Design review of a minibinder against FliW

The target was the flagellar assembly factor FliW from Paenibacillus.

Target sequence: MIVASTRFGKLDIPQEEIYRFVEPLFGFPELLEYAVIHQESEDIFEYLQAVGEPDLTFIVVDPFTLFPEYEFDLNDVWKKRLSIDSAEDIEVKVILTVRSQSDITANLKAPIIFNTRNKNAVQIVLDNSPYSIQHSLLGGEK

Starting binder sequence: MTEREREAEEARRRVVARLTELYREYGPGEFPEPNDMSDEELRERAETYGDGVKDENSIRFRPQ

Co-folded model of the target and the binder:
Amino acid sequence: MIVASTRFGKLDIPQEEIYRFVEPLFGFPELLEYAVIHQESEDIFEYLQAVGEPDLTFIVVDPFTLFPEYEFDLNDVWKKRLSIDSAEDIEVKVILTVRSQSDITANLKAPIIFNTRNKNAVQIVLDNSPYSIQHSLLGGEK
Amino acid sequence: MTEREREAEEARRRVVARLTELYREYGPGEFPEPNDMSDEELRERAETYGDGVKDENSIRFRPQ
Repeated sequence: MIVASTRFGKLDIPQEEIYRFVEPLFGFPELLEYAVIHQESEDIFEYLQAVGEPDLTFIVVDPFTLFPEYEFDLNDVWKKRLSIDSAEDIEVKVILTVRSQSDITANLKAPIIFNTRNKNAVQIVLDNSPYSIQHSLLGGEK
Repeated sequence: MTEREREAEEARRRVVARLTELYREYGPGEFPEPNDMSDEELRERAETYGDGVKDENSIRFRPQ
């Protein structure tokens, strides 16, 4: 399938690599299909490109790489909604937002759960956690 | 500081450095959209899409 991206141009992405969100990403109710784009020059973060909206690209990262105490539970409701057979098929990513050179944050409160086997995905809210939507990445600060 | 904490700090520094470089090159107009919600929107979403009550079938996600 051809995925148009303002950042990357036209990408030929296999249909089986397109993630389908079982509920829309927060703030984007009309978009259910996304591609994860990995650039070889970027070894830590990736891009999440909306299918059908060329201008909508998110930066995502594995939160466990950046935050060694990050943890949460995924309950049976979400396991069923995502049709999860094995935990080894699951990848977790969080959105990074760059607002300025001095304001770069991670949304640790609402991780995205990807089932790599069937390509189901969903963004959930860790309601029982103290995590922030805007957790700063800038070193030496609280 | 543990070795895991030290590695995570280095990873964060590298991500910040690279994102800062991209920001200088492309500017704010070309950078991805925020994924923000108000506290009230979060509360409402959590009632429907929250992590819910932990149960015996829950999967724990943590570093490693």

Every structure here was computed and every binding outcome inferred from those models, with nothing measured.

The first variant, p.Glu33Arg + p.Ile59Tyr + p.Arg60His, was predicted to be tolerated, with no real gain over the starting binder, which remained the baseline. Loop residue Arg33 settled against the target's Phe28 and Leu56. In the binder's strand, Tyr59 kept the backbone pairing with target Leu74 and also reached Ser86, while His60 traded salt bridges to target Glu71 and Asp73 for hydrogen bonds. Small gains and losses may have cancelled.

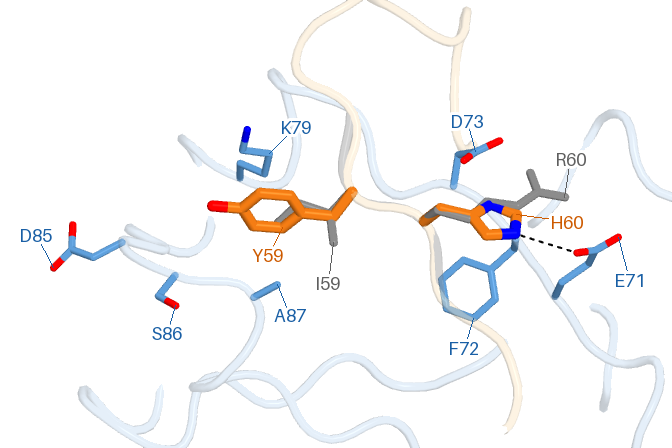
Substitutions p.Ile59Tyr and p.Arg60His near target Glu71, Asp73, Lys79 and Ser86, with old side chains gray, new ones orange and target residues blue. Here and below, any dashes link polar atoms that lie close in one sampled model; the text counts only contacts that most of the models share.

With p.Arg62Tyr, the modelled interface was essentially unchanged, and the substitution was not kept. Both side chains at this loop position only grazed the target's Phe64, Tyr70 and Glu71, so the aromatic ring apparently found little surface to cover.

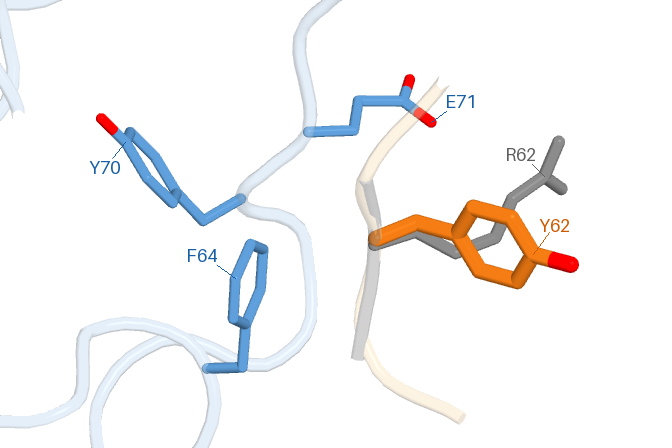
Substitution p.Arg62Tyr beside target Phe64, Tyr70 and Glu71.

The substitution p.Arg24Glu was expected to leave affinity about the same. Glu24, in the binder's first helix, lay against target Gln101 as arginine had and added a hydrogen bond. A neutral amide can partner either charge, which may explain the indifference. Arg24 stayed.

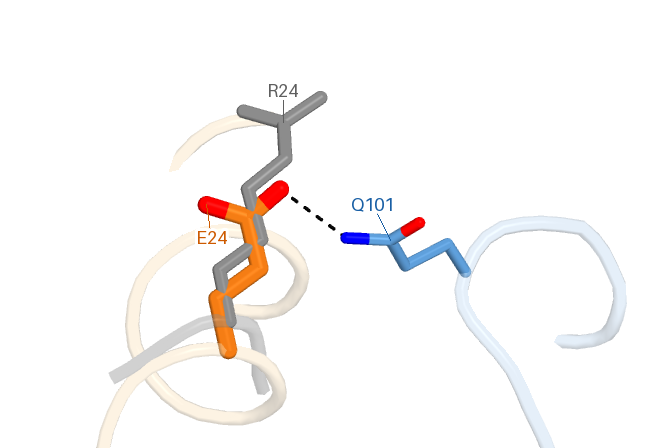
Substitution p.Arg24Glu beside target Gln101.

Combining p.Pro34Glu + p.Asp36Asn + p.Leu42Phe left predicted binding level with the baseline, and none was adopted. In the loop between the helices, Asn36 lost the aspartate's salt bridge to target Arg99 and hydrogen bond to Gln134, but Glu34 took over the salt bridge, plausibly compensating. In the second helix, Phe42 covered the same target residues as leucine: Lys109, Val125 and Ile133.

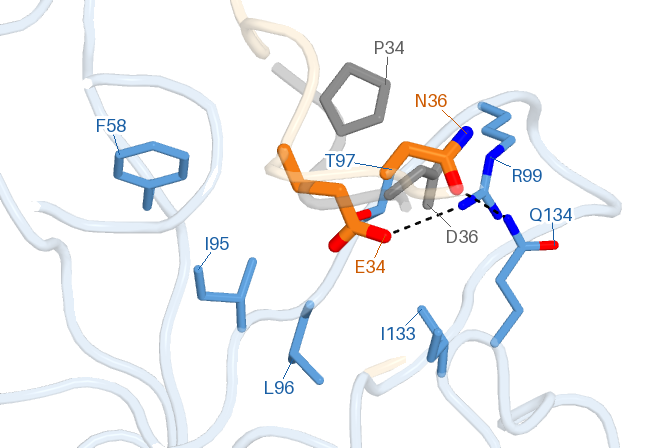
Substitutions p.Pro34Glu and p.Asp36Asn near target Thr97, Arg99 and Gln134.

Next, p.Arg14Val was predicted to be tolerated without benefit and was set aside. Valine preserved the first helix's contact with target Ile44 but gave up a salt bridge to Asp43. That charge pair seemed to contribute little, as is common when water competes for the charges.

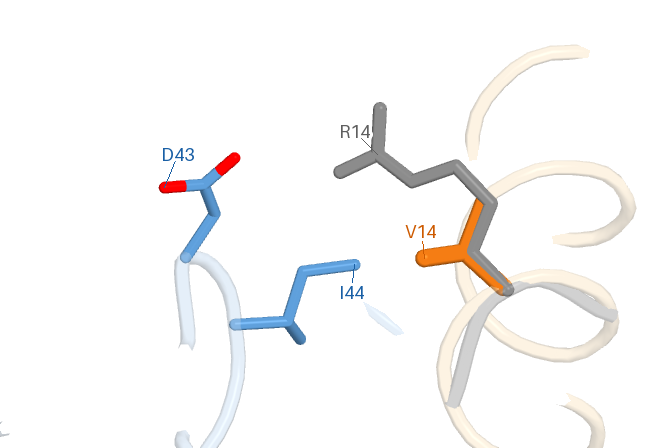
Substitution p.Arg14Val beside target Asp43 and Ile44.

The variant p.Tyr23Glu + p.Ser58Ala + p.Phe61Pro was predicted to be severely damaging and was dropped. It could not be placed reliably on the target, so only the old contacts offered clues. Binder Tyr23 had rested against target Val98, Ser100 and Gln101, whereas Ser58 had been marginal. Phe61 had occupied a hydrophobic site formed by target Phe64, Phe72, Leu74, Ile90 and Val92, pairing its backbone with Phe72. Proline lacks both the aromatic ring and the amide hydrogen used in strand pairing, making it a likely but unisolated cause.

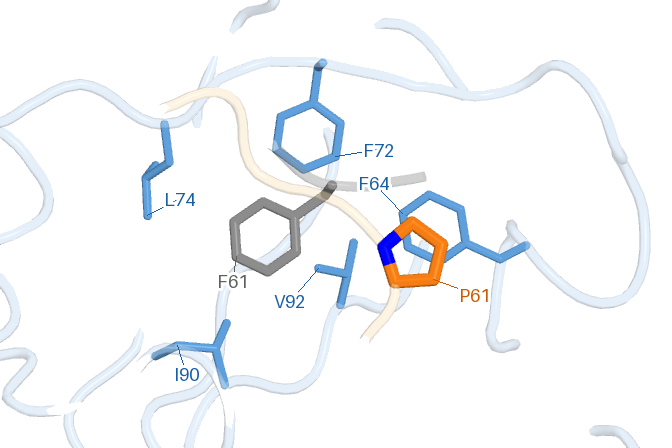
Substitution p.Phe61Pro among target Phe64, Phe72, Leu74, Ile90 and Val92, with the variant laid onto the earlier design's pose.

With p.Ala8Phe, the binder was predicted to bind more tightly, and this became the baseline. Alanine, early in the first helix, had reached the target's Leu66 and Pro68; phenylalanine extended to Thr65 and Phe67 as well. Binder Val15 also gained contact with target Leu66. The ring probably buried a largely nonpolar patch that a methyl group had left exposed.

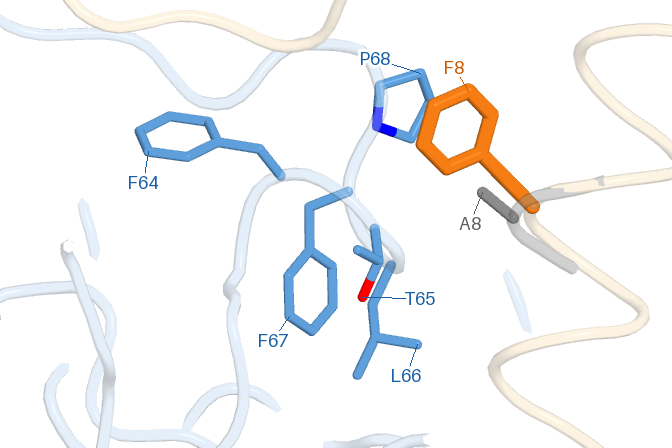
Substitution p.Ala8Phe against target Thr65, Leu66, Phe67 and Pro68.

For p.Pro63Ala, expected affinity hardly moved. Alanine near the binder's C-terminus maintained proline's contacts with target Phe64 and Pro68, suggesting that a small nonpolar residue sufficed. The baseline retained Pro63.

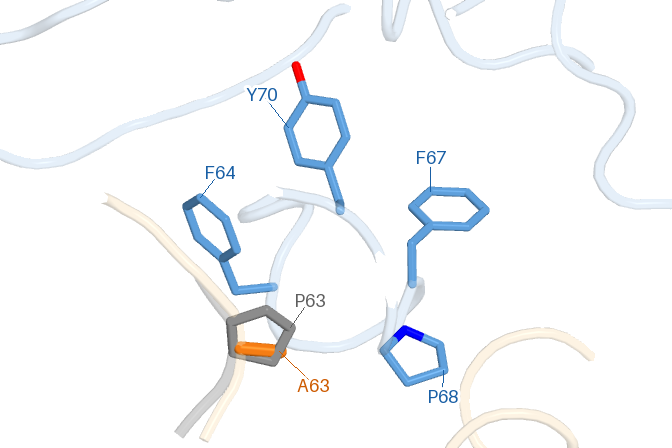
Substitution p.Pro63Ala beside target Phe64 and Pro68.

Under p.Leu19Lys + p.Asp51Thr + p.Arg60Glu, the modelled interface deteriorated sharply, and the variant was discarded. No dependable binding arrangement emerged. Binder Leu19 had sat among target Phe45, Ile59, Leu96, Val98 and Ile104, a poor environment for a charge. Asp51 had tied a binder loop to target Asn75, Val125, Asp127 and Asn128 through hydrogen bonds. Glu60 would put an acid where arginine had paired with target Glu71 and Asp73. Any of the three could have contributed.

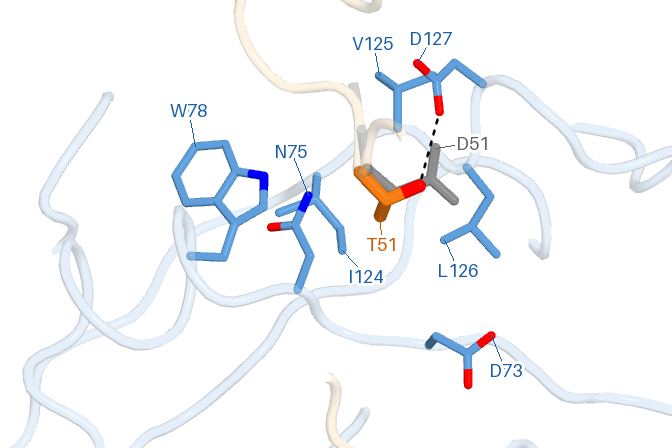
Substitution p.Asp51Thr near target Asn75, Val125, Leu126 and Asp127.

The set p.Glu30Ala + p.Pro32Ala + p.Arg45Lys was predicted to be advantageous, and all three joined Phe8 in the baseline. In the loop after the first helix, Ala30 hydrogen-bonded through its backbone to target Arg7, which glutamate had only skirted in the preceding baseline. Ala32 formed a backbone pairing with target Thr57, perhaps because removing proline freed an amide hydrogen. Lys45, in the second helix, met target Phe26 as arginine had. Binder Leu22 and Phe31 also gained contact with target Tyr47. No single substitution could be credited.

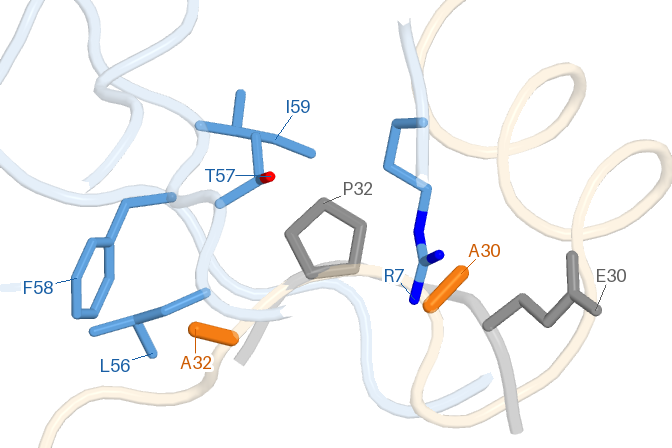
Substitutions p.Pro32Ala and p.Glu30Ala near target Arg7, Leu56, Thr57 and Phe58.

The combination p.Thr20Val + p.Ser58Ala + p.Pro63Ala was expected to reduce affinity and was not retained. Val20 still touched target Gln101, Ala58 moved against Asp73, and Ala63 kept proline's partners. These local contacts did not explain the decline, although others vanished elsewhere, including binder Leu42 with target Lys109 and binder Tyr49 with target Phe26.

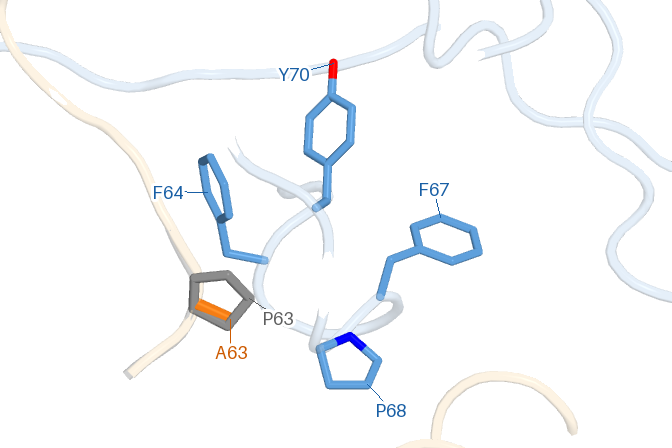
Substitution p.Pro63Ala near target Phe64, Phe67, Pro68 and Tyr70.

With p.Asp51Glu + p.Ser58Ala + p.Pro63Ala, the binder was predicted to bind more weakly, so the baseline stood. Glu51 held no lasting contact, losing aspartate's hydrogen bonds to target Asn75, Val125 and Asp127, and nearby binder Tyr49 lost its backbone pairing with target Val125. The longer acid may have fitted this loop poorly. However, the two alanines behaved as in the previous variant, which had also declined with Asp51 intact.

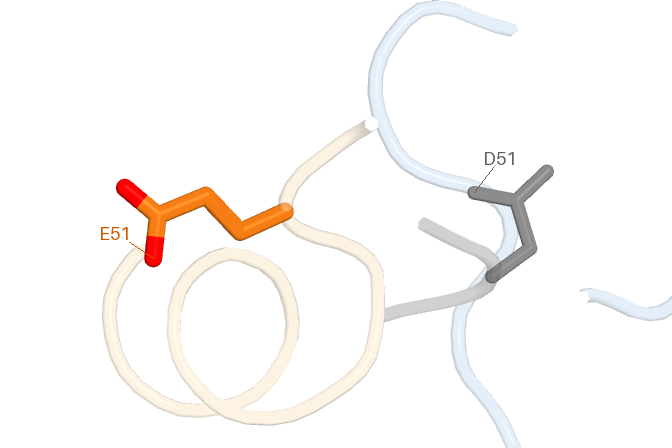
Substitution p.Asp51Glu, with the old binder laid onto the new pose and no target residue close enough to be drawn.

The variant p.Tyr23Trp + p.Phe31Arg + p.Arg60Tyr was far inferior by the score and was rejected. Trp23 preserved most of tyrosine's contacts. Binder Phe31 had nestled among target Arg7, Tyr47, Thr57 and Ile59, whereas arginine only brushed the area. Tyr60 hydrogen-bonded to target Glu71 but lost the salt bridges. Since a variant carrying His60 had tolerated losing those bridges, removal of the Phe31 ring was the stronger suspect.

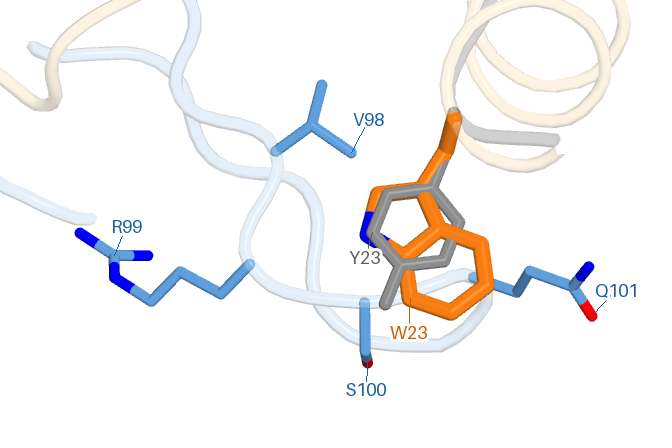
Substitution p.Tyr23Trp beside target Val98, Arg99, Ser100 and Gln101.

After p.Arg4Met + p.Arg12Met + p.Ala32Val, the modelled interface deteriorated, and none was carried forward. Binder position 4 went from slight contact to nothing steady. Met12 stayed against target Leu66 and Phe67 and reached Leu137, but could not reproduce arginine's hydrogen bond to the Leu66 backbone. Val32 kept the pairing with target Thr57 while exchanging contact with Phe58 for Phe28. Either the missing bond or the bulkier loop residue might have mattered.

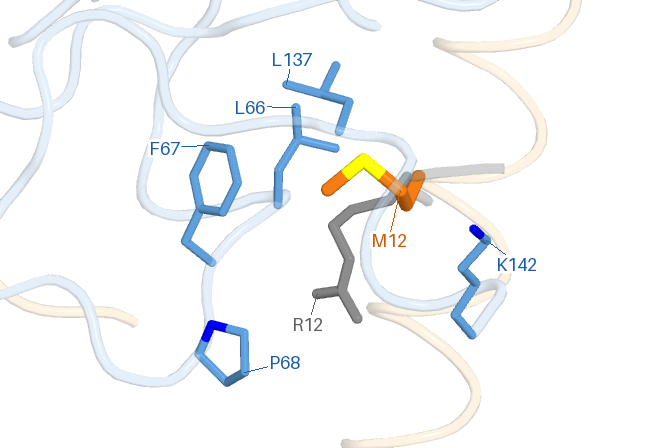
Substitution p.Arg12Met near target Leu66, Phe67 and Leu137.

On its own, p.Leu42Ala was predicted to be damaging, and leucine was kept. It had held the second helix against target Lys109 and Val125; alanine scarcely reached Val125, and binder Ala46 lost contact with that residue too. Together with the earlier tolerated variant carrying Phe42, this suggested a need for hydrophobic bulk.

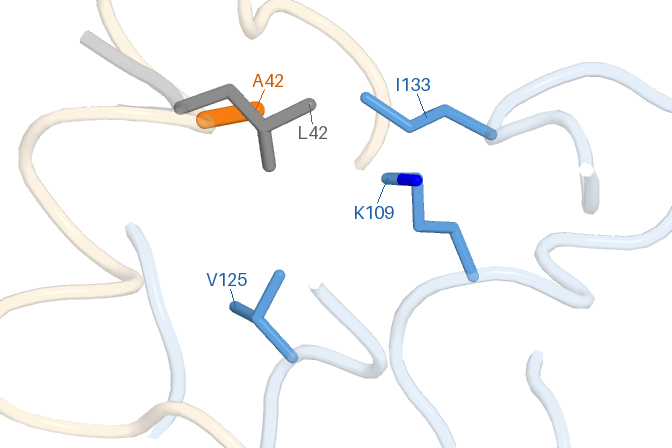
Substitution p.Leu42Ala near target Lys109, Val125 and Ile133.

For p.Phe8Gly + p.Ser58Ala + p.Pro63Ala, expected affinity fell steeply, leaving the baseline in place. Gly8 made only faint contact with the target's Thr65 to Pro68 patch, and binder Val15 lost target Leu66. Ala58 again met target Asp73, while Ala63 retained only Pro68. The drop exceeded those of the other variants sharing both alanines, consistent with losing the ring and perhaps with glycine loosening the helix.

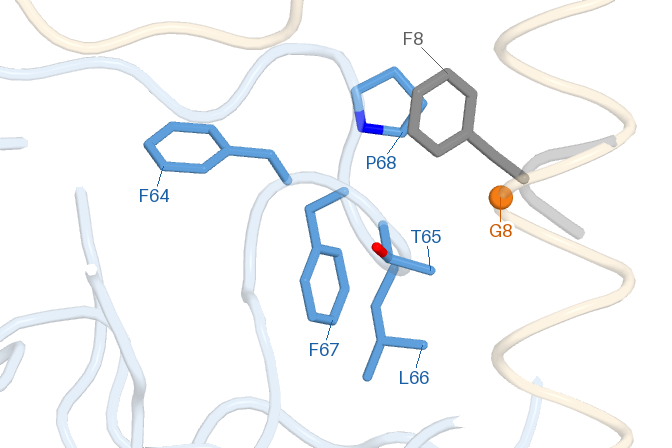
Substitution p.Phe8Gly beside target Thr65, Leu66, Phe67 and Pro68.

The variant p.Ala32Pro + p.Lys45Arg + p.Pro63Ala was inferior by the score and was not adopted. Restoring Pro32 removed the backbone pairing with target Thr57, and binder Leu22 lost target Tyr47. Arg45 and Ala63 had the same partners as their predecessors. This supported a role for the backbone at binder position 32, without isolating it.

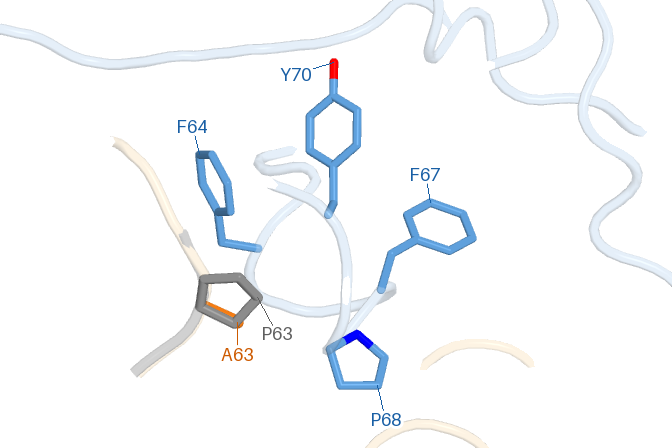
Substitution p.Pro63Ala with target Phe64, Phe67, Pro68 and Tyr70.

With p.Arg18Met + p.Gly29Gln + p.Phe31Lys, the binder was predicted to bind more weakly, and the baseline held. Met18, in the first helix, kept target Phe45 but lost the salt bridge to Glu42. Gln29 gained contact with target Ile59 and a backbone pairing with Val98. Lys31, however, left phenylalanine's site and only grazed target Asp55, echoing the withdrawal of Arg31. The new loop contacts apparently did not offset these losses.

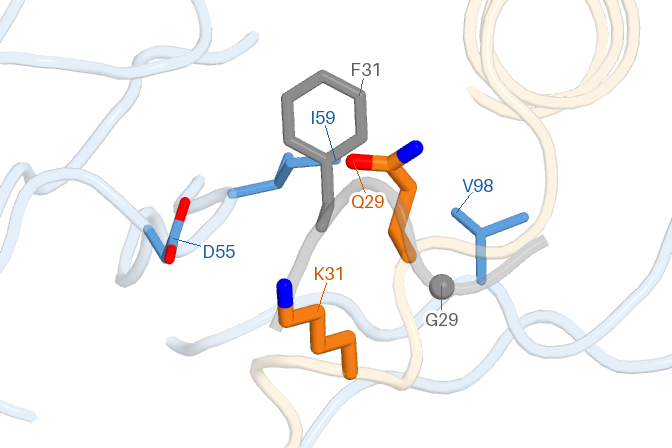
Substitutions p.Phe31Lys and p.Gly29Gln near target Asp55, Ile59 and Val98, with the old binder laid onto the new pose.

The best design overall carried p.Ala8Phe + p.Glu30Ala + p.Pro32Ala + p.Arg45Lys. It was predicted to bind much more tightly than the starting binder, with a confidently modelled interface.

Final binder sequence: MTEREREFEEARRRVVARLTELYREYGPGAFAEPNDMSDEELREKAETYGDGVKDENSIRFRPQ

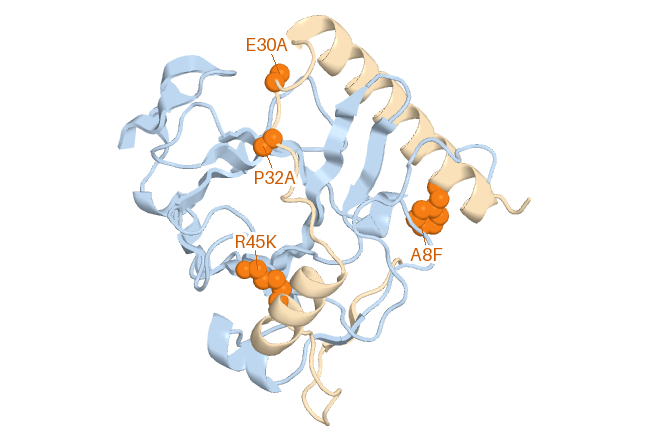
The whole final complex, with the target pale blue, the binder pale orange and side chains that differ from the start shown as orange spheres.

For this target, the predictions favored nonpolar side chains spread over several sites. The clearest evidence, from single substitutions, supported an aromatic ring at binder position 8 against target Thr65 to Pro68, and a bulky hydrophobe at 42 against target Lys109 and Val125. Combined variants also argued for keeping binder Leu19 near target Phe45 and Ile104, Phe31 near target Tyr47 and Ile59, and Phe61 among target Phe64, Phe72 and Leu74.

The models also favored backbone pairing: binder Ala32 with target Thr57, Tyr49 and Asp51 with target Val125, and Ile59 and Phe61 with target Leu74 and Phe72. Binder Asp51, Arg12 and an aromatic residue at 23 looked worth preserving, on less direct evidence, as did a hydrogen-bond donor at 60 facing the target's acids. Binder positions 14, 24, 62 and 63 each accepted a single change without predicted gain. The predictions argued against small residues at 8 or 42 and, more tentatively, against charges at 19 or 31 and proline at 32 or 61.